Designing a nanobody against a DUF4399 protein

The target was a DUF4399 domain-containing protein from Gammaproteobacteria. Its binding site spanned a patch of strands and the neighboring loops.

Target sequence: MKHSLLIKTLFAATLGLMFSLSSYAYGHAHVSIAYPKDGAVVQSPVVVKFSLEGMTLAPAGTGGPNSGHHHLIVDGELPDLKKPMGGSVTHFGKAQSETVLELAPGKHTLQLILGDKTHTPHMEPVISKKITITVK

Starting nanobody: QVQLVEYGGGSVQAGGYLRLSCVASGSISSIDSNGWYRQAPGKERELVASIGRDGRTRYADSVKGRFTISRDNAKNTVYLQMNSLKPEDTAVYYCAAIRKGRDNEVYWGQGTQVTVSS

In silico complex, binder last:
Amino acid sequence: MKHSLLIKTLFAATLGLMFSLSSYAYGHAHVSIAYPKDGAVVQSPVVVKFSLEGMTLAPAGTGGPNSGHHHLIVDGELPDLKKPMGGSVTHFGKAQSETVLELAPGKHTLQLILGDKTHTPHMEPVISKKITITVK
Amino acid sequence: QVQLVEYGGGSVQAGGYLRLSCVASGSISSIDSNGWYRQAPGKERELVASIGRDGRTRYADSVKGRFTISRDNAKNTVYLQMNSLKPEDTAVYYCAAIRKGRDNEVYWGQGTQVTVSS
């Protein structure tokens, strides 16, 4: 009886740990602006690099449920998360992970959001922190 | 599709000069701007110079007055004349072509090494 209970307890703990690690490994996607860094002072045109983890990068009109492509919000607010994203954001529908932006001198905000194959934000939105840069 | 090929990189002494060329081919009639960018070891790729469709130019502060960007549309070629070269100019130089729009598209060349020795 003691060995049976110990085996059941160890088995449950091991399965729980493996399940938790598996859930963490299949966890939420994360997107960030890898460059420039928040607070950076840069000159225009500005190179901007994206970083995506936990989601497959796929061109517009393609890919499965856990796939998408980058959309960049420049000096704006998040779009309606329930609709296809329109002209208020820059689309990267060829699965690009970087771009070059021509920006006027002054402060600008940048933020990434992923869209599915129809340019619609995912059910669990994948959104970066908003960064502020200064263009000289 | 746009292809870019850089020429003219090499090694020079400080105070010397080089002229880089970037030859474009493919669907180039819709390009809104061209530019030169550079990446030194351990650094991010940064602007050197750009030229818009209207001919307006921009320069990084570190190269202003020493470098000149120009474009020959008949040859589909963008140039970077680099004068008064400094060791700090040592980098891989990339040309770029940008098509603005709803989908902002950037095309890069393979890069050419510029080395400036003191």
């Amino acid at each position: 009886m003691k060995h049976s209970l110990l085996i059941k307890t160890l088995f449950a703990a091991t399965l729980g740990l493996m399940f938790s690690l598996s859930s963490y490994a299949y966890g939420h996607a994360h997107v960030s602006i890898a460059y420039p860094k928040d607070g950076a002072v840069v000159q225009s045109p500005v190179v901007v690099k994206f970083s995506l983890e936990g989601m497959t990068l796929a061109p517009a009109g393609t890919g499965g449920p856990n796939s998408g492509h980058h959309h960049l919000i420049v000096d704006g607010e998040l779009p309606d998360l329930k609709k296809p994203m329109g002209g208020s954001v820059t689309h990267f529908g060829k699965a690009q992970s970087e771009t070059v932006l021509e920006l006027a001198p002054g402060k600008h905000t940048l933020q990434l959001i992923l869209g599915d194959k129809t340019h619609t934000p995912h059910m669990e939105p994948v959104i970066s922190k908003k960064i502020t840069i200064t263009v000289k | 599709q746009v292809q870019l090929v850089e020429y003219g990189g090499g090694s020079v002494q400080a105070g010397g000069y080089l002229r880089l060329s970037c030859v474009a081919s493919g669907s180039i009639s819709s390009i809104d701007s061209n530019g030169w960018y550079r990446q030194a070891p351990g650094k991010e790729r940064e602007l050197v110079a750009s030229i818009g469709r209207d001919g307006r130019t921009r320069y990084a502060d570190s190269v202003k007055g020493r470098f000149t960007i120009s474009r020959d549309n008949a040859k589909n070629t963008v140039y970077l004349q680099m004068n008064s070269l400094k060791p700090e100019d040592t980098a891989v130089y990339y040309c770029a072509a940008i098509r603005k729009g709803r989908d902002n598209e950037v095309y890069w060349g393979q890069g050419t090494q510029v080395t400036v020795s003191s």

All structures and binding outcomes here came from computer prediction, and none was measured. Numbering runs sequentially along each chain, with no antibody scheme.

At the start, the nanobody's framework residues Tyr37 and Trp108 packed on target Val100, while Glu44 and Asp61 formed salt bridges with target Lys49 and Lys136. CDR2 lay by target Gln43 and Pro45, and CDR3 reached from target His91 to Glu102.

Consider K100L, in CDR3. Relative to the starting design, predicted affinity fell sharply. Lys100 had packed against target Glu102 and formed a salt bridge with it, whereas the leucine variant had no reliable pose. Leucine cannot pair with a carboxylate, so the positive charge probably mattered.

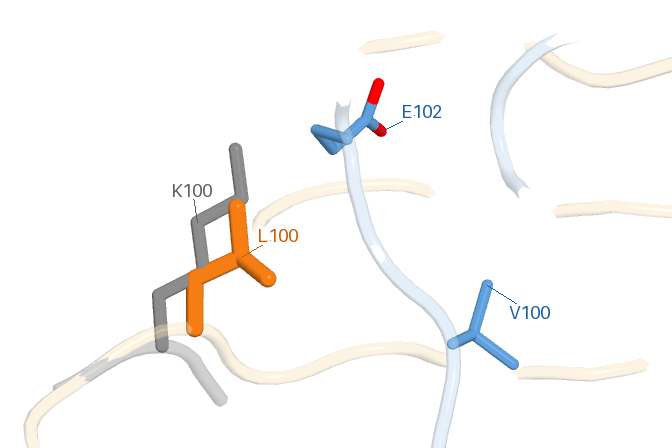
K100L beside target Val100 and Glu102, with the old side chain gray, the new one orange and target residues blue. Each close-up shows one of several predicted models, with close polar atoms joined by dashes; only those that persist from model to model count as bonds in the text.

The CDR3 swap V106L was predicted to destabilize binding. Val106 had rested on target Thr99 and Val100. Leucine also reached target Glu98, but the side-chain hydrogen bonds from Asp61 to target Gln43 and Asn104 to target Thr99 disappeared. The extra bulk may have shifted the fit.

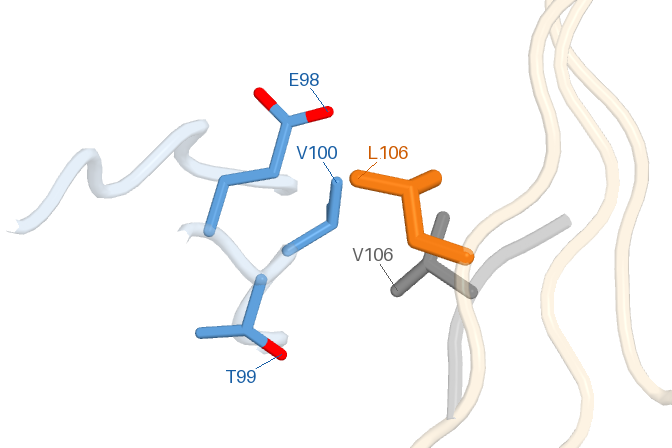
V106L with target Glu98, Thr99 and Val100.

In silico, S50F+R58Y+I98Y+R102Y bound far more weakly than the running best, still the starting design. In CDR2, Ser50 had packed on target Pro45 and Arg58 had grazed target Ser44. In CDR3, Ile98 had covered target Val100 and Arg102 had held target His91. No convincing complex emerged. The new rings may have crowded the interface, but none could be blamed individually.

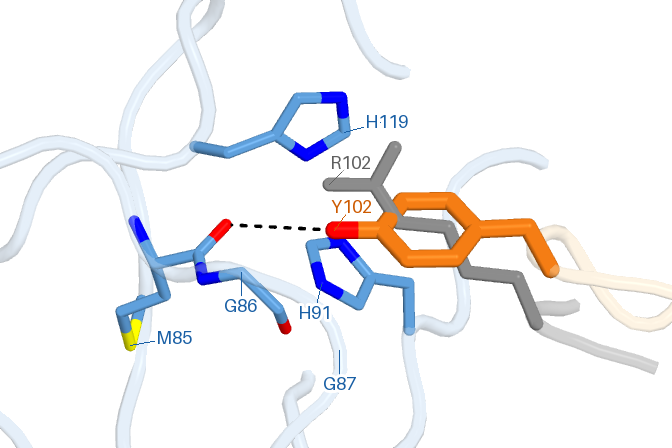
R102Y near target Met85, Gly86, Gly87, His91 and His119.

According to the model, I98M+R102K+D103E+E105D, all in CDR3, decreased binding. Met98 extended to target Pro45, Glu103 and Asp105 hydrogen-bonded to target Gln96, and the salt bridge to target Lys94 survived. However, Lys102 lacked arginine's packing and backbone hydrogen bond with target His91, and Tyr37 came off target Val100. The new contacts apparently did not cover those losses.

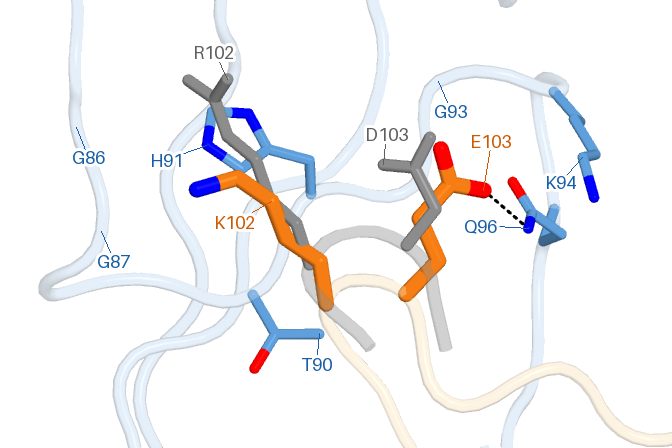
D103E and R102K among target Thr90, His91, Gly93, Lys94 and Gln96.

Introducing R102V+D103H+E105D lowered predicted binding greatly. Where Asp103 had made only glancing contacts, histidine packed on target Phe92 and hydrogen-bonded to target Gln96. But Val102 let go of target His91, and the shorter Asp105 lost the salt bridge to target Lys94, likely loosening the loop.

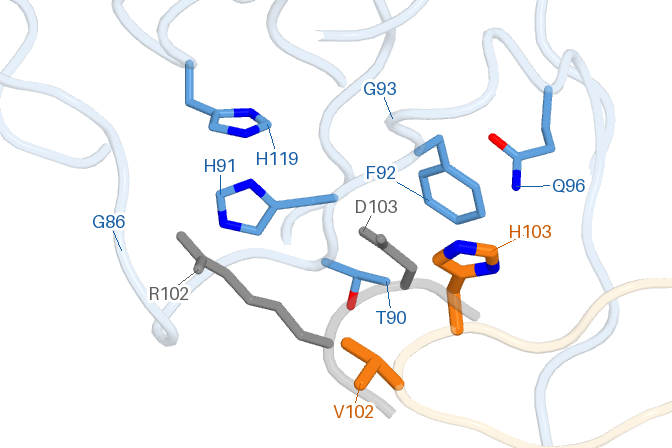
D103H and R102V near target Thr90, His91, Phe92 and Gln96.

The modeled complex suggested that R58H+R102K+D103T bound much more loosely than the running best. His58 made no lasting contact, and Lys102 only brushed target Thr90, although Thr103 reached target Phe92 and Gln96. As in the previous two designs, gains at binder position 103 came with lost packing on target His91 and Val100, which hinted that those contacts were worth more.

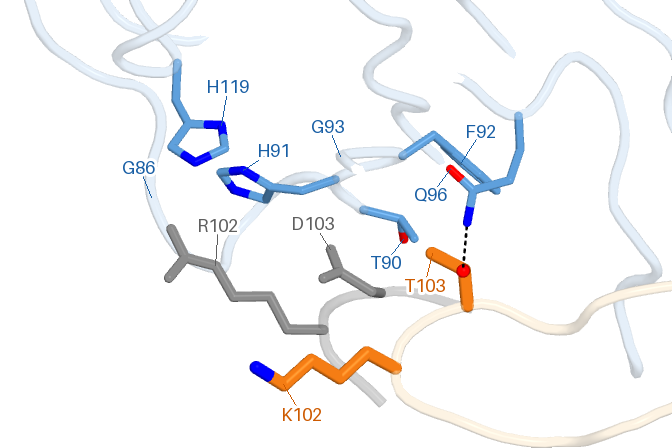
D103T and R102K near target Thr90, His91, Phe92 and Gln96.

With R102W, predicted affinity rose, and this design became the running best. Tryptophan kept the packing on target His91 and added target Gly86, while the backbone hydrogen bond to that histidine passed to the binder's Asn104. A broad, flat ring plausibly suited this loop, where glycine leaves the backbone exposed.

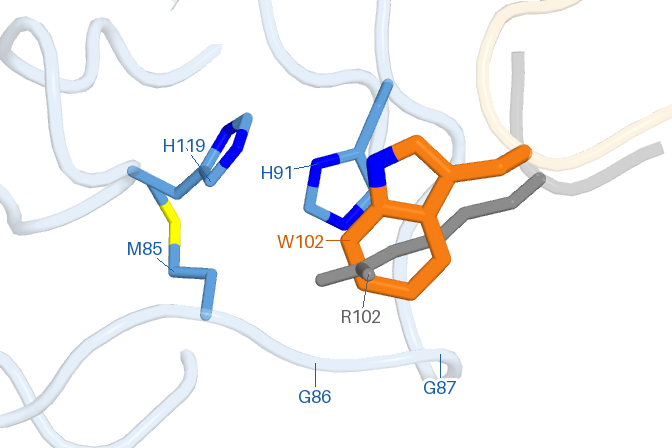
R102W with target Met85, Gly86, Gly87, His91 and His119.

The computed verdict on R58N+W102R+E105L was strongly destabilizing. The swaps replaced the lightly touching Arg58, took the tryptophan off target Gly86 and His91, and removed Glu105's salt bridge to target Lys94. No dependable pose remained. Undoing the previous gain probably contributed, though the effects could not be separated.

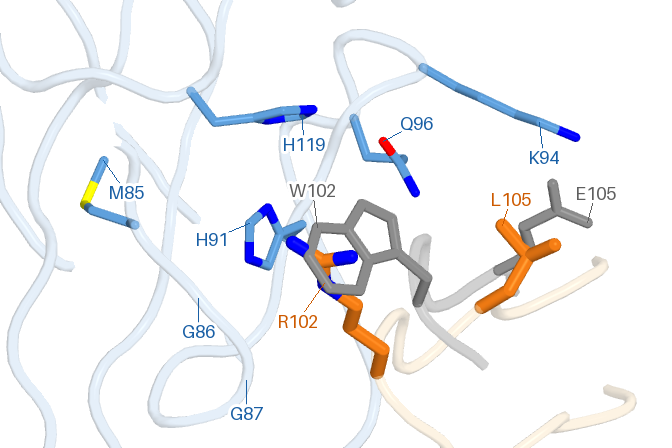
W102R and E105L with target Gly86, His91, Lys94 and Gln96.

In silico, G52K+R58N+N104Y improved on the running best and was carried forward. Asn104 had packed on target Phe92 and hydrogen-bonded to target Thr99. Tyrosine packed across target Thr90, Phe92, Val100 and Leu101, kept the backbone bonds to target His91 and Gln96, and hydrogen-bonded to the target backbone at Val100 and Glu102. A ring with a polar tip can serve both greasy side chains and exposed backbone.

In CDR2, Lys52 grazed target Glu102, where glycine had made no steady contact, and Asn58 bonded to the backbone of target Ser44. Glu105 lost its salt bridge. Tyr104 looked like the main contributor, but it was never tested alone.

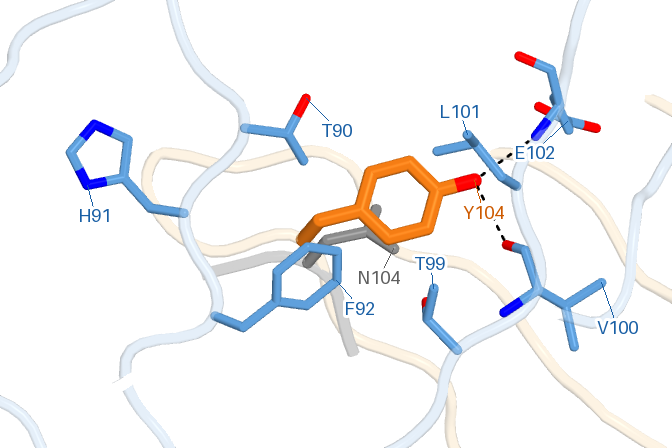
N104Y among target Thr90, His91, Phe92, Thr99, Val100, Leu101 and Glu102.

According to the model, I31L+N34I+R56I+R99N increased binding, so it became the running best. None of these positions, spread over all three CDRs, touched the target steadily before or after. Ile98 regained packing on target Val100 that the previous design had lost, and Asn58 lost its hydrogen bond. The contacts did not really explain the gain, which may have come from loop shape.

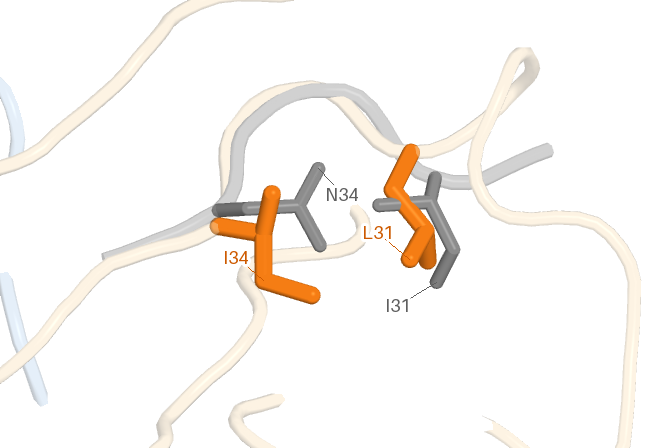
I31L and N34I, with no target residue close enough to draw.

Introducing E105V in CDR3 cut predicted binding severely. Glu105 had still packed on target Lys94, even without a salt bridge, and with valine the model could not settle on a pose. A short, branched, neutral side chain probably offered too little reach or charge attraction for that lysine.

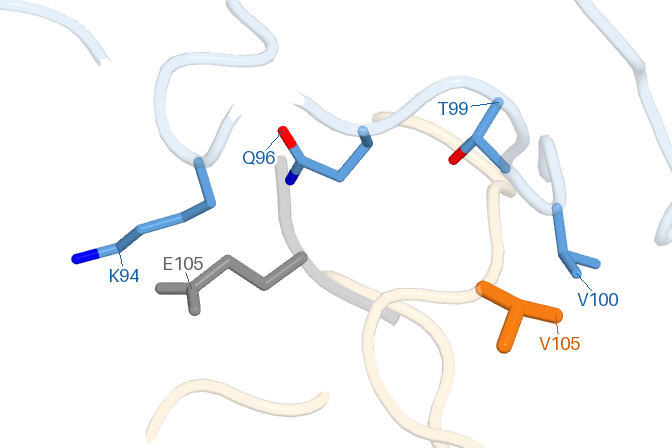
E105V laid onto the earlier design's pose, with target Lys94, Gln96, Thr99 and Val100.

Modeling suggested that D103N+Y104F+V106Y loosened binding drastically. Asp103 had hydrogen-bonded to the backbone of target Gly93, Tyr104 to that of target Val100, and Val106 had packed on target Thr99 and Val100. The variant had no trustworthy pose. Losing the tyrosine hydroxyl could have hurt, as could extra bulk at binder position 106, which would fit the V106L result.

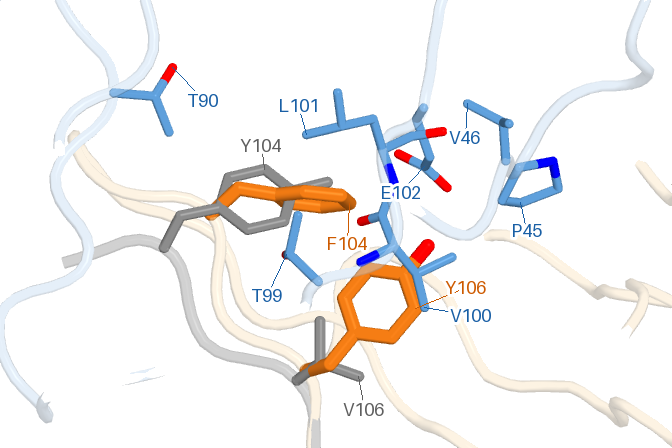
Y104F and V106Y laid onto the earlier design's pose, with target Thr90, Thr99, Val100 and Leu101.

For S50R+Y59V+K100L+W102Y, predicted affinity was far below the running best. Ser50 had sat on target Pro45, CDR2's Tyr59 had bonded through its backbone to target Gln43, and Lys100 and Trp102 had held target Glu102 and His91, respectively. The pose again became uncertain. K100L had already been damaging alone, so this said little about the other swaps.

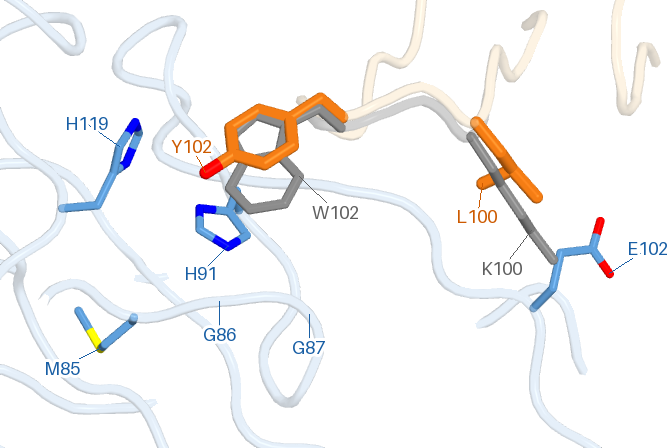
W102Y and K100L with target Gly86, His91, Glu102 and His119.

K52H+I98Y+W102Y+D103N was computed to be heavily destabilizing. His52 grazed target Glu102 as lysine had. Tyr98 stayed on target Val100 and hydrogen-bonded to target Glu102, but the binder's Ser33 lost its own bond to that glutamate. Tyr102 left target Gly86 and His91, and Asn103 lost the bond to target Gly93. The smaller ring seemed a poor substitute for tryptophan, though it was not tested alone.

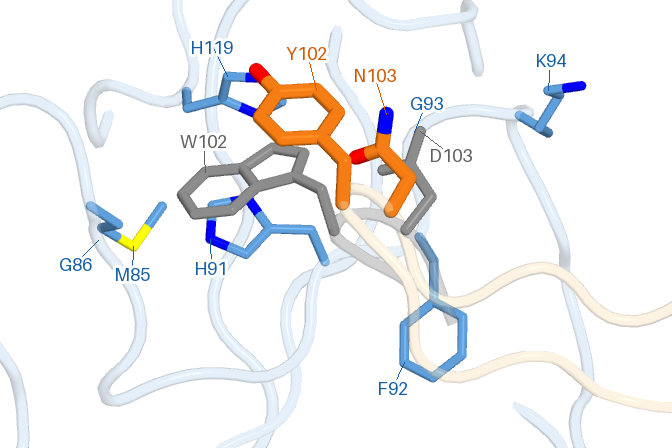
D103N and W102Y near target Gly86, His91, Gly93 and His119.

In silico, affinity declined steeply with the CDR2 swap S50M. Methionine packed on target Pro45 as serine had, and Tyr37 and Asn58 even gained hydrogen bonds to the nearby target backbone. The contacts did not account for the drop. Since the designs with phenylalanine or arginine here also fared badly, space may have been tight.

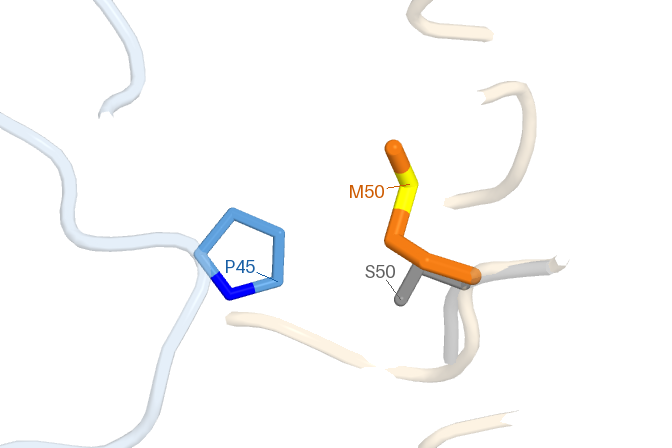
S50M against target Pro45.

According to the model, S33F in CDR1 greatly decreased binding. Ser33 had hydrogen-bonded to target Glu102, whereas phenylalanine packed on target Pro45 instead. Ile98 also lost its packing on that glutamate, and Asp61 its backbone bond to target Gln43. The ring probably cost a useful polar contact and displaced its neighbors.

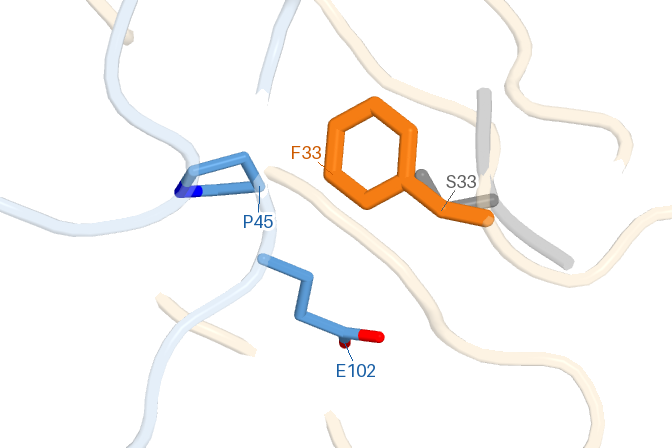
S33F with target Pro45 and Glu102.

The best design overall carried I31L+N34I+G52K+R56I+R58N+R99N+R102W+N104Y. It was predicted to bind far better than the start, with a confidently modeled interface.

Final nanobody: QVQLVEYGGGSVQAGGYLRLSCVASGSISSLDSIGWYRQAPGKERELVASIKRDGITNYADSVKGRFTISRDNAKNTVYLQMNSLKPEDTAVYYCAAINKGWDYEVYWGQGTQVTVSS

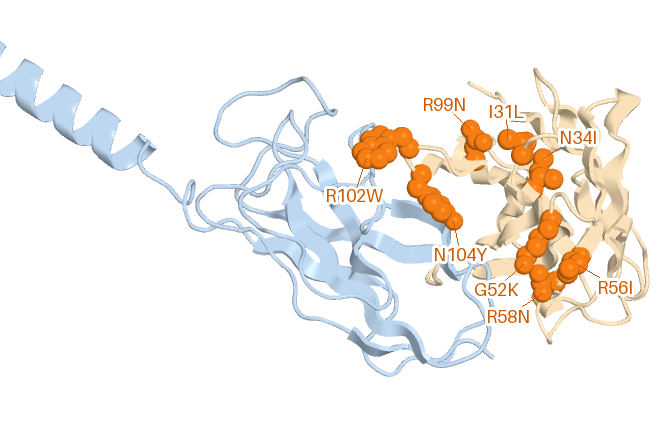
The whole final complex, with the target pale blue, the binder pale orange and side chains that differ from the start as orange spheres.

For this target, the predictions favored large aromatics at two CDR3 positions: Trp102 against target Gly86 and His91, and Tyr104 across target Thr90, Phe92, Val100 and Leu101, with hydrogen bonds to the backbone. Target Val100 was covered by the binder's Tyr37, Ile98, Val106 and Trp108. Around this core, the favored polar partners were Lys100 and Ser33 for target Glu102, Glu105 beside target Lys94 and, less certainly, Asp103 at target Gly93. Framework Glu44 and Asp61 kept their salt bridges but were never varied.

The predictions argued against enlarging the binder's Ser33, Ser50 or Val106, replacing its Lys100 or Glu105 with hydrophobic residues, and giving up packing on target His91. Extra contacts alone were a poor guide, since several designs gained them and were still predicted to bind more weakly.